# Refining a minibinder against endolysin, one mutation at a time

The target is endolysin, shown here as a sequence that may be one domain of the full protein: MPVINTHQNIAAFLDMLAVSEGTANHPLTKNRGYDVIVTGLDGKPEIFTDYSDHPFAHGRPAKVFNRRGEKSTASGRYQQLYLFWPHYRKQLALPDFSPLSQDRLAIQLIRERGALDDIRAGRIERAISRCRNIWASLPGAGYGQREHSLEKLVTVWRTAGGVPA

The starting binder is an 84-residue minibinder: MEEKKKKLSFLELLIMVARFINAGYDDKSVYEVFKEAFPEYNFTEEFIKKVYKKVKEMIENPNIDGEKAFSELKEEFKDYYKPR

This is the structural model for those sequences.
């Protein structure tokens, strides 16, 4: 359950994203995935405790996550990247990286993809399709594997209280 | 009938590329995704690979001024907006 008070279908979509990003069932989370740091190549799960800013805002080194040496700063319930955090923090007047601020940022990204009306109306497959390129864990982002993952995520959304059209 | 979509912004392009890097996609794979998802833009492989490289550098070095770092690519992206 996200902390933001919003439409039931939107809250269920945020729960679905947390499952898709692996934060809902993270082994170390103490706060519904809001405290999750991306897992690096060593496979060691990590959380943060200071919500005053994005965890990578003050010199934390980005996590190497693959054998090509590529790095990530994905943090929180929806795995938000530091690169874009200063922009959205300013645009949304976010005081911190608290659970509420994380929810507000995620909803803004959904709004920018034009998916909020689909979610409210229960057109969940179309909403997932519109958001697939913002959260690469969503089905269809890479073509060829979408149907099995899509069915699972629609089921997660319904179980979380989503009402289909 | 699906409503007409908002045009892809340069910021959205950067966000999507960053997300695919973090999902483990290489630059060619990111190009193939954009070619399929946004065929109306006719993105070149060369352009998407330049965006990929720059976004990867910025992820690794977050203190670099993003507006300066992306300014040339943002100008080039405008050519993909223009109708024929």
């Amino acid at each position: 359950m996200p902390v933001i008070n919003t439409h039931q279908n939107i809250a269920a979509f945020l729960d679905m994203l947390a499952v898709s990003e692996g934060t809902a069932n993270h082994p170390l989370t103490k706060n519904r995935g809001y405290d999750v740091i991306v897992t690096g190549l060593d496979g060691k799960p990590e959380i943060f405790t200071d919500y005053s800013d994005h965890p990578f805002a003050h010199g934390r080194p980005a996590k190497v996550f693959n054998r090509r040496g590529e790095k990530s700063t994905a943090s929180g319930r929806y795995q938000q990247l530091y690169l874009f955090w200063p922009h959205y923090r300013k645009q949304l007047a976010l005081p911190d990286f608290s659970p509420l601020s994380q929810d507000r940022l995620a909803i803004q990204l959904i709004r920018e993809r034009g998916a909020l009306d689909d979610i409210r109306a229960g057109r969940i497959e179309r909403a997932i399709s519109r958001c697939r390129n913002i959260w690469a864990s969503l089905p269809g982002a890479g073509y060829g594997q979408r149907e099995h993952s899509l069915e699972k995520l629609v089921t997660v959304w319904r179980t979380a209280g989503g009402v289909p059209a | 009938m699906e409503e007409k979509k908002k045009k892809l912004s340069f910021l959205e392009l950067l966000i999507m590329v960053a997300r695919f890097i973090n999902a483990g996609y290489d630059d060619k794979s990111v190009y193939e995704v954009f070619k399929e998802a946004f065929p109306e833009y006719n993105f070149t492989e060369e352009f998407i690979k330049k965006v990929y490289k720059k976004v990867k550098e910025m992820i690794e070095n977050p203190n670099i001024d993003g507006e300066k770092a992306f300014s040339e690519l943002k100008e080039e992206f405008k050519d993909y907006y223009k109708p024929r």

Every structure and every outcome below is computed, not measured, so real experiments could tell a different story about binding.

## 1. Isoleucine 15 to threonine

Isoleucine 15 sits on the binder's first helix. Its greasy side chain rests against three target residues: Phe84, Tyr88 and Ile134. The mutation puts in threonine, which is smaller and carries a hydroxyl group.

Regarding the target, the isoleucine 15 to threonine variant is predicted to be a worse binder than the current lead, which remains the starting design. The model gives no trustworthy placement for the variant, so its new contacts can't be read. A likely reason is that threonine offers less apolar surface to a largely apolar patch.

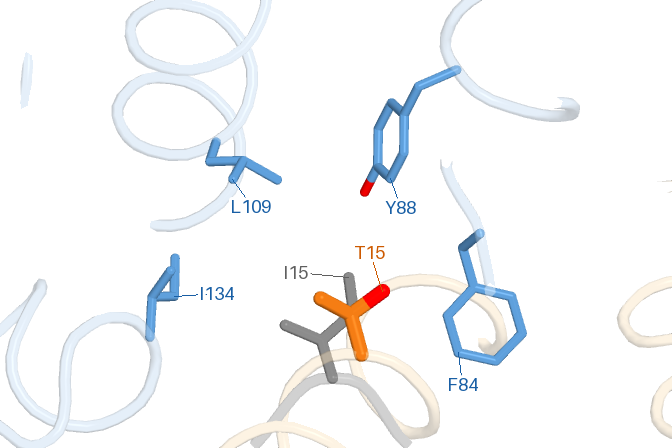
Close-up of isoleucine 15 to threonine, with the old side chain in gray, the new one in orange and the target's Phe84, Tyr88, Leu109 and Ile134 in blue. Dashes in these pictures mark polar contacts in a single prediction; the text goes by what most predictions agree on, which may be fewer bonds.

## 2. Glutamate 12 to lysine

Glutamate 12, also on helix 1, has mixed company. It forms a salt bridge with the target's Arg113 but also lies near the target's Glu112, which carries the same negative charge. The mutation to lysine reverses the charge.

As a result of glutamate 12 to lysine, predicted affinity toward the target is lost, and by a large margin. The lead is unchanged. Again the model offers no reliable placement to inspect. The simplest inference is that a positive charge can't replace the salt bridge to Arg113 and would tend to repel that residue instead.

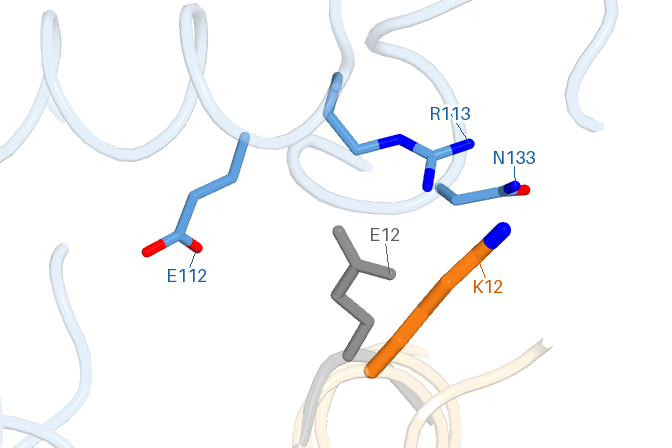
Close-up of glutamate 12 to lysine, with the target's Glu112, Arg113 and Asn133.

## 3. Glutamate 3 to glutamine

Glutamate 3 lies in the loop before helix 1, where it makes only slight contact with the target's Arg130. Glutamine is nearly the same size but has no charge.

As far as binding the target goes, glutamate 3 to glutamine is predicted to be roughly neutral. The mutation is not carried forward, so the current lead keeps its glutamate. Glutamine 3 holds no lasting contact with the target. Since the original contact was so slight, there was probably little to lose.

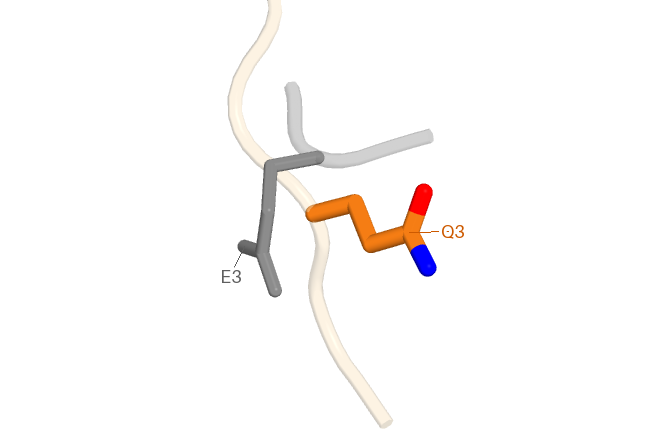
Close-up of glutamate 3 to glutamine, with the old binder laid over the new pose and no target residue near enough to be drawn.

## 4. Alanine 37 to aspartate

Alanine 37 is on helix 2 and just grazes the target's Asn133. Aspartate is somewhat larger and brings a negative charge.

Alanine 37 to aspartate, when placed in the current lead, favorably shifts predicted binding to the target. This variant becomes the new lead. Aspartate 37 forms a salt bridge with the target's Arg132 and a hydrogen bond to Asn133, while the binder's phenylalanine 70 now rests on the target's Leu83. The likely reason is charge: a negative side chain suits a spot beside an arginine, where alanine had little to offer.

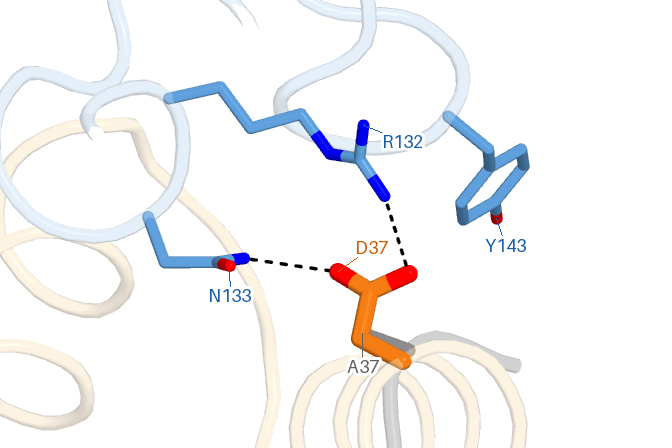
Close-up of alanine 37 to aspartate, with the target's Arg132, Asn133 and Tyr143.

## 5. Leucine 11 to valine

Leucine 11, one helical turn before position 15, packs against the target's Phe84, His87 and Tyr88. Valine is just as apolar but shorter.

Regarding the target, the leucine 11 to valine variant is predicted to be a worse binder than the current lead, so leucine stays. Valine 11 still touches His87 and Tyr88 but no longer reaches Phe84. A salt bridge between the binder's glutamate 3 and the target's Arg130 also disappears. The shorter side chain probably fills this part of the surface less well.

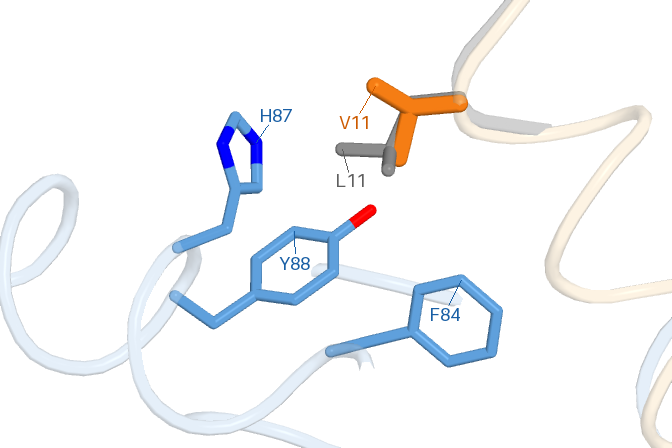
Close-up of leucine 11 to valine, with the target's Phe84, His87 and Tyr88.

## 6. Isoleucine 15 to leucine

Position 15 comes up again, still holding isoleucine against the target's Phe84, Tyr88 and Ile134. Leucine has the same number of atoms and the same greasy character, but branches at a different point.

As a result of isoleucine 15 to leucine, predicted affinity toward the target is gained, and the variant becomes the lead. The contacts don't explain why. Leucine 15 keeps Phe84 and Ile134 but gives up Tyr88, the binder's leucine 11 also lets go of Tyr88, and the salt bridge from glutamate 3 to Arg130 is lost. What can be said is that the position remains apolar, and that the change is one of shape.

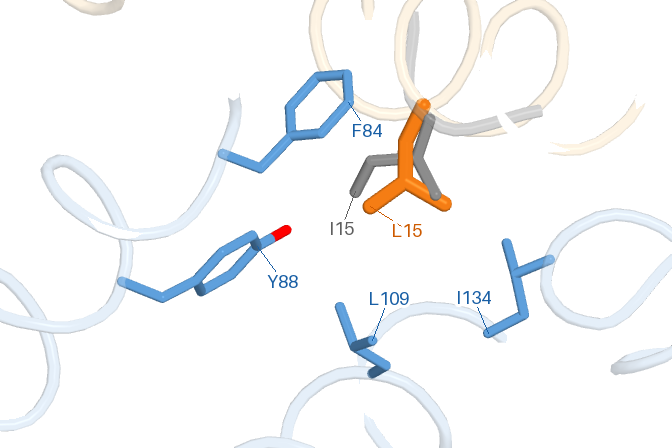
Close-up of isoleucine 15 to leucine, with the target's Phe84, Tyr88, Leu109 and Ile134.

## 7. Alanine 18 to asparagine

Alanine 18 is a small residue on helix 1, tucked against the target's Phe84. Asparagine is larger and polar.

As far as binding the target goes, alanine 18 to asparagine is predicted to be detrimental, and the lead keeps its alanine. Asparagine 18 sits against Leu81 instead of Phe84. Nearby, leucine 11 and leucine 15 pick up Tyr88 and glutamate 12 packs on Glu112. Elsewhere, asparagine 22 loses a hydrogen bond to the backbone of Lys71, lysine 56 no longer packs on Glu70, and glutamate 60 leaves Lys71. A bulkier, polar group is probably a poor match for a spot facing Phe84.

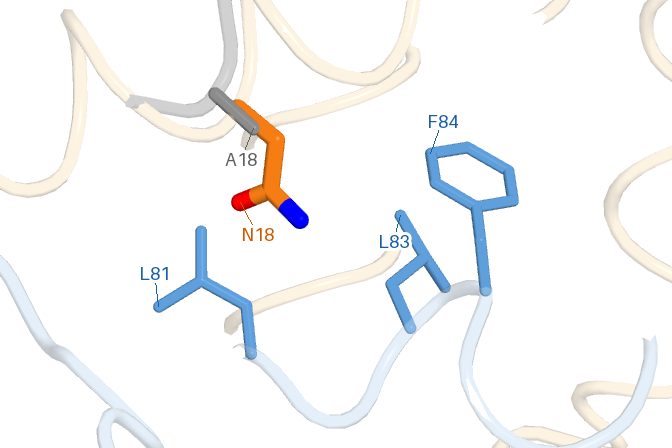
Close-up of alanine 18 to asparagine, with the target's Leu81, Leu83 and Phe84.

## 8. Glycine 24 to alanine

Glycine 24 lies in the loop after helix 1, and its backbone hydrogen-bonds to the target's Arg68. Alanine adds a single methyl group.

Glycine 24 to alanine, when placed in the current lead, unfavorably shifts predicted binding to the target, and the drop is large. The lead stands. The backbone hydrogen bond to Arg68 is still there, so the listed contacts don't account for the loss. One possibility is that even a methyl group is too much at this point in the loop.

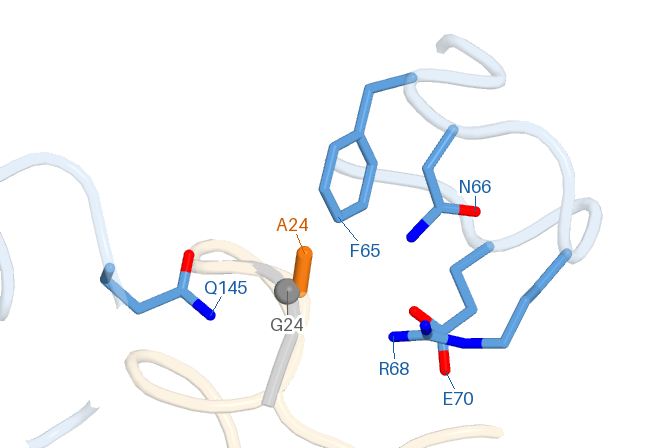
Close-up of glycine 24 to alanine, with the target's Phe65, Asn66, Arg68, Glu70 and Gln145.

## 9. Phenylalanine 20 to methionine

Phenylalanine 20, near the end of helix 1, lays its ring against the target's Asn133 and Ala136. Methionine is also apolar, but flexible and not aromatic.

Regarding the target, the phenylalanine 20 to methionine variant is predicted to be about as good a binder as the current lead, which is kept as it is. Methionine 20 makes no lasting contact with the target, while leucine 11 regains Tyr88. That gain may offset the loss, though the contacts alone can't settle it.

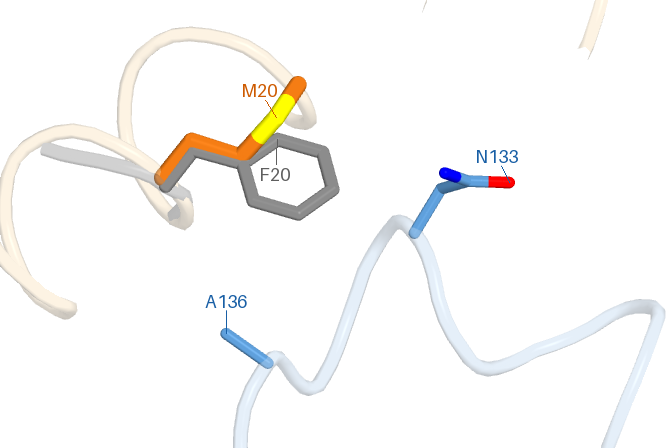
Close-up of phenylalanine 20 to methionine, with the target's Asn133 and Ala136.

## 10. Glycine 66 to proline

Glycine 66 is on helix 4 and, having no side chain, makes only a faint contact with the target's Leu83. Proline adds a compact apolar ring.

As a result of glycine 66 to proline, predicted affinity toward the target is gained, and the variant takes over as lead. Proline 66 packs against Tyr82, Leu83 and Pro86. The binder's tyrosine 25 also gains hydrogen bonds to the backbone of Ala141 and Gly142, while glutamate 12 loses its salt bridge with Arg113. The added apolar surface facing Tyr82, Leu83 and Pro86 is the likeliest source of the improvement.

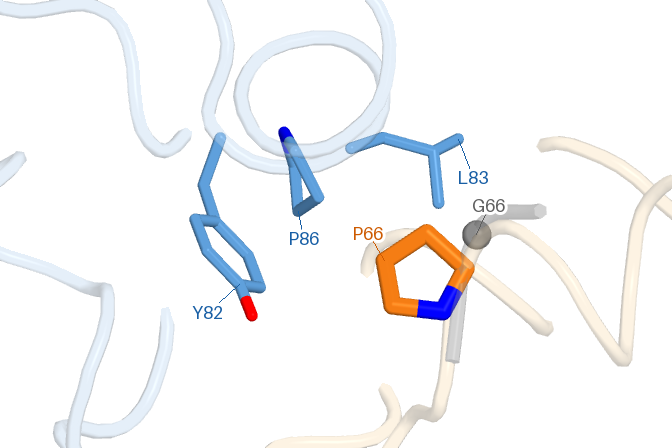
Close-up of glycine 66 to proline, with the target's Tyr82, Leu83 and Pro86.

## 11. Glutamate 12 to phenylalanine

In the current lead, glutamate 12 is left close to the like-charged Glu112, without its earlier salt bridge. Phenylalanine swaps the charge for a large aromatic ring.

As far as binding the target goes, glutamate 12 to phenylalanine is predicted to be detrimental, so glutamate stays. This happens despite new packing on Leu109, Glu112, Arg113 and Ile134. Leucine 15 gains Tyr88 and Leu109 but drops Ile134, phenylalanine 38 gains Arg113, methionine 16 loses Arg113, and valine 33 loses Tyr143. The ring touches plenty, so a shortage of contact isn't the problem; losing the negative charge near Arg113 may be.

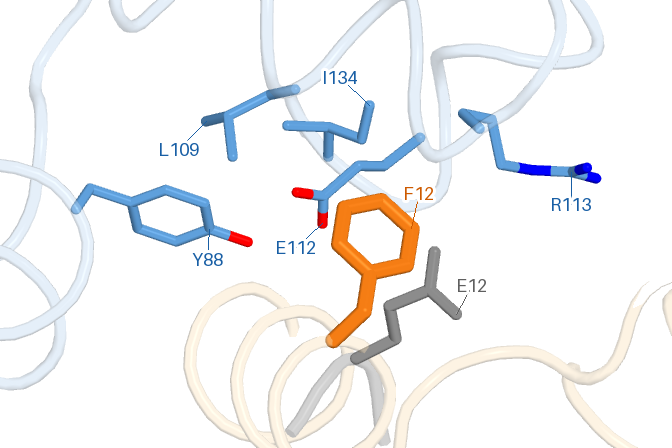
Close-up of glutamate 12 to phenylalanine, with the target's Tyr88, Leu109, Glu112, Arg113 and Ile134.

## 12. Lysine 56 to tyrosine

Lysine 56, on helix 3, forms a salt bridge with the target's Glu70. Tyrosine is bulky and aromatic, with no charge at neutral pH.

Lysine 56 to tyrosine, when placed in the current lead, unfavorably shifts predicted binding to the target. Lysine is retained. Tyrosine 56 still packs on Glu70, but the salt bridge is gone, and so are tyrosine 25's hydrogen bonds to the backbone of Ala141 and Gly142. An acidic partner most likely favors a positive charge over a neutral ring.

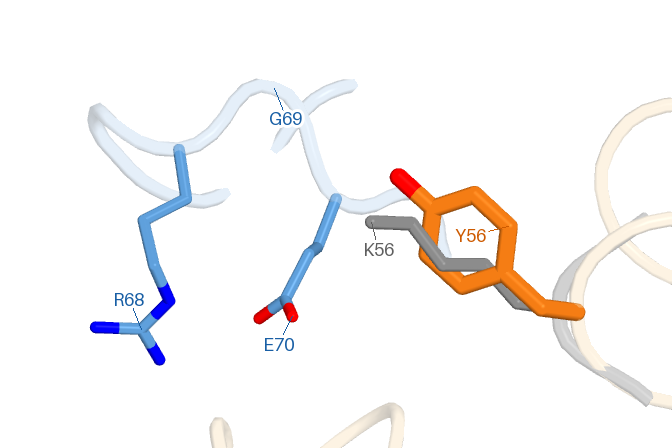
Close-up of lysine 56 to tyrosine, with the target's Arg68, Gly69 and Glu70.

## 13. Arginine 19 to asparagine

Arginine 19, on helix 1, is well connected. It has a salt bridge with the target's Glu21, hydrogen bonds to the backbone of Gln79 and Ile134, and packing on Leu81 and Ile134. Asparagine is much shorter and uncharged.

Regarding the target, the arginine 19 to asparagine variant is predicted to be about as good a binder as the current lead, which keeps its arginine. Asparagine 19 retains only the hydrogen bond and packing at Ile134, and valine 33 loses Tyr143. The Ile134 contacts may be the ones that matter most here, since the others vanish at little predicted cost.

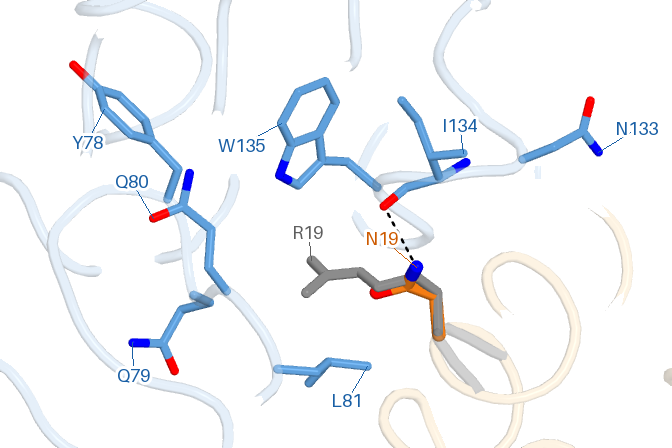
Close-up of arginine 19 to asparagine, with the target's Tyr78, Gln79, Gln80, Leu81, Asn133, Ile134 and Trp135.

## 14. Phenylalanine 70 to arginine

Phenylalanine 70, on helix 4, packs its ring on the target's Leu83 and Phe84. Arginine is long and positively charged.

As a result of phenylalanine 70 to arginine, predicted affinity toward the target is lost, and heavily. The lead doesn't change. Arginine 70 finds no stable partner on the target, and the salt bridge that returns between glutamate 12 and Arg113 doesn't make up for it. A charged side chain is probably a poor stand-in for an aromatic ring beside Leu83 and Phe84.

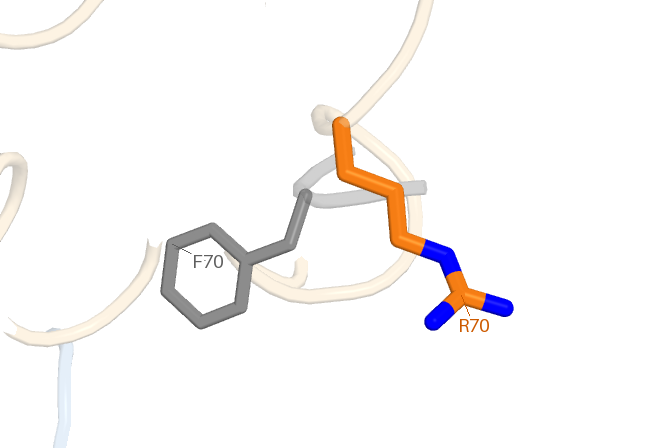
Close-up of phenylalanine 70 to arginine, with the old binder laid over the new pose and no target residue near enough to be drawn.

## 15. Leucine 11 to lysine

Leucine 11 now packs on the target's Phe84 and His87. Lysine is longer and ends in a positive charge, with the acidic Glu112 in the neighborhood.

As far as binding the target goes, leucine 11 to lysine is predicted to be detrimental, and leucine is kept. Lysine 11 does form a salt bridge with Glu112 and a hydrogen bond to Tyr88, and it still packs on His87, as glutamate 67 now does too. What it lacks is Phe84, the same contact valine failed to make. Apolar packing there seems to be worth more than the new polar contacts.

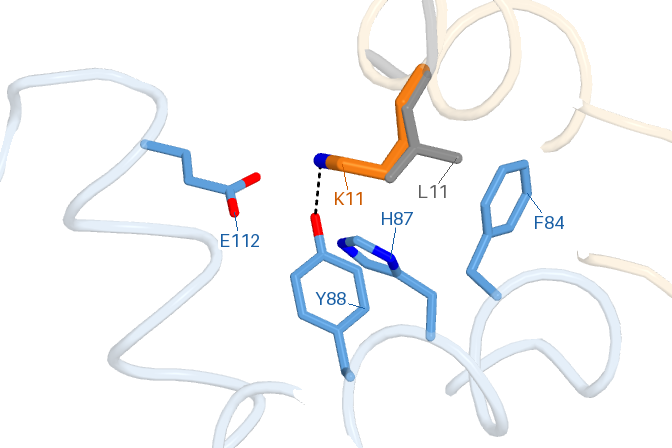
Close-up of leucine 11 to lysine, with the target's Phe84, His87, Tyr88 and Glu112.

## The best design

The best design overall carries three mutations: alanine 37 to aspartate, isoleucine 15 to leucine, and glycine 66 to proline. It is predicted to bind far better than the starting binder. Its sequence is: MEEKKKKLSFLELLLMVARFINAGYDDKSVYEVFKEDFPEYNFTEEFIKKVYKKVKEMIENPNIDPEKAFSELKEEFKDYYKPR

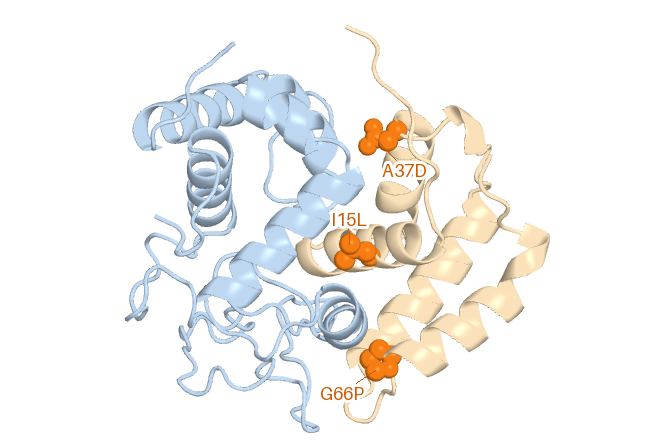
The whole final complex, with the target in pale blue, the binder in pale orange and the side chains that differ from the start as orange spheres.

## What this target wants from a binder

The predictions favor an apolar core around the target's Phe84. Leucine suits binder positions 11 and 15, and a shorter or polar residue there is expected to cost affinity. Position 18 favors small alanine over asparagine, though that comparison can't separate size from polarity. On helix 4, phenylalanine 70 and proline 66 cover Leu83 and its neighbors, and a charge at position 70 is best avoided.

Around that core, charges should be matched. Aspartate 37 pairs with Arg132 and lysine 56 with Glu70. Glutamate is the best of the three residues tried at position 12, even with Glu112 close by; lysine there is predicted to be especially harmful. Glycine 24 is best left alone, although the contacts don't show why.

Positions 3, 19 and 20 look more forgiving, since the one substitution tried at each changes little. Touching more of the target is no guarantee either: phenylalanine 12 and lysine 11 both make new contacts and are still predicted to bind worse.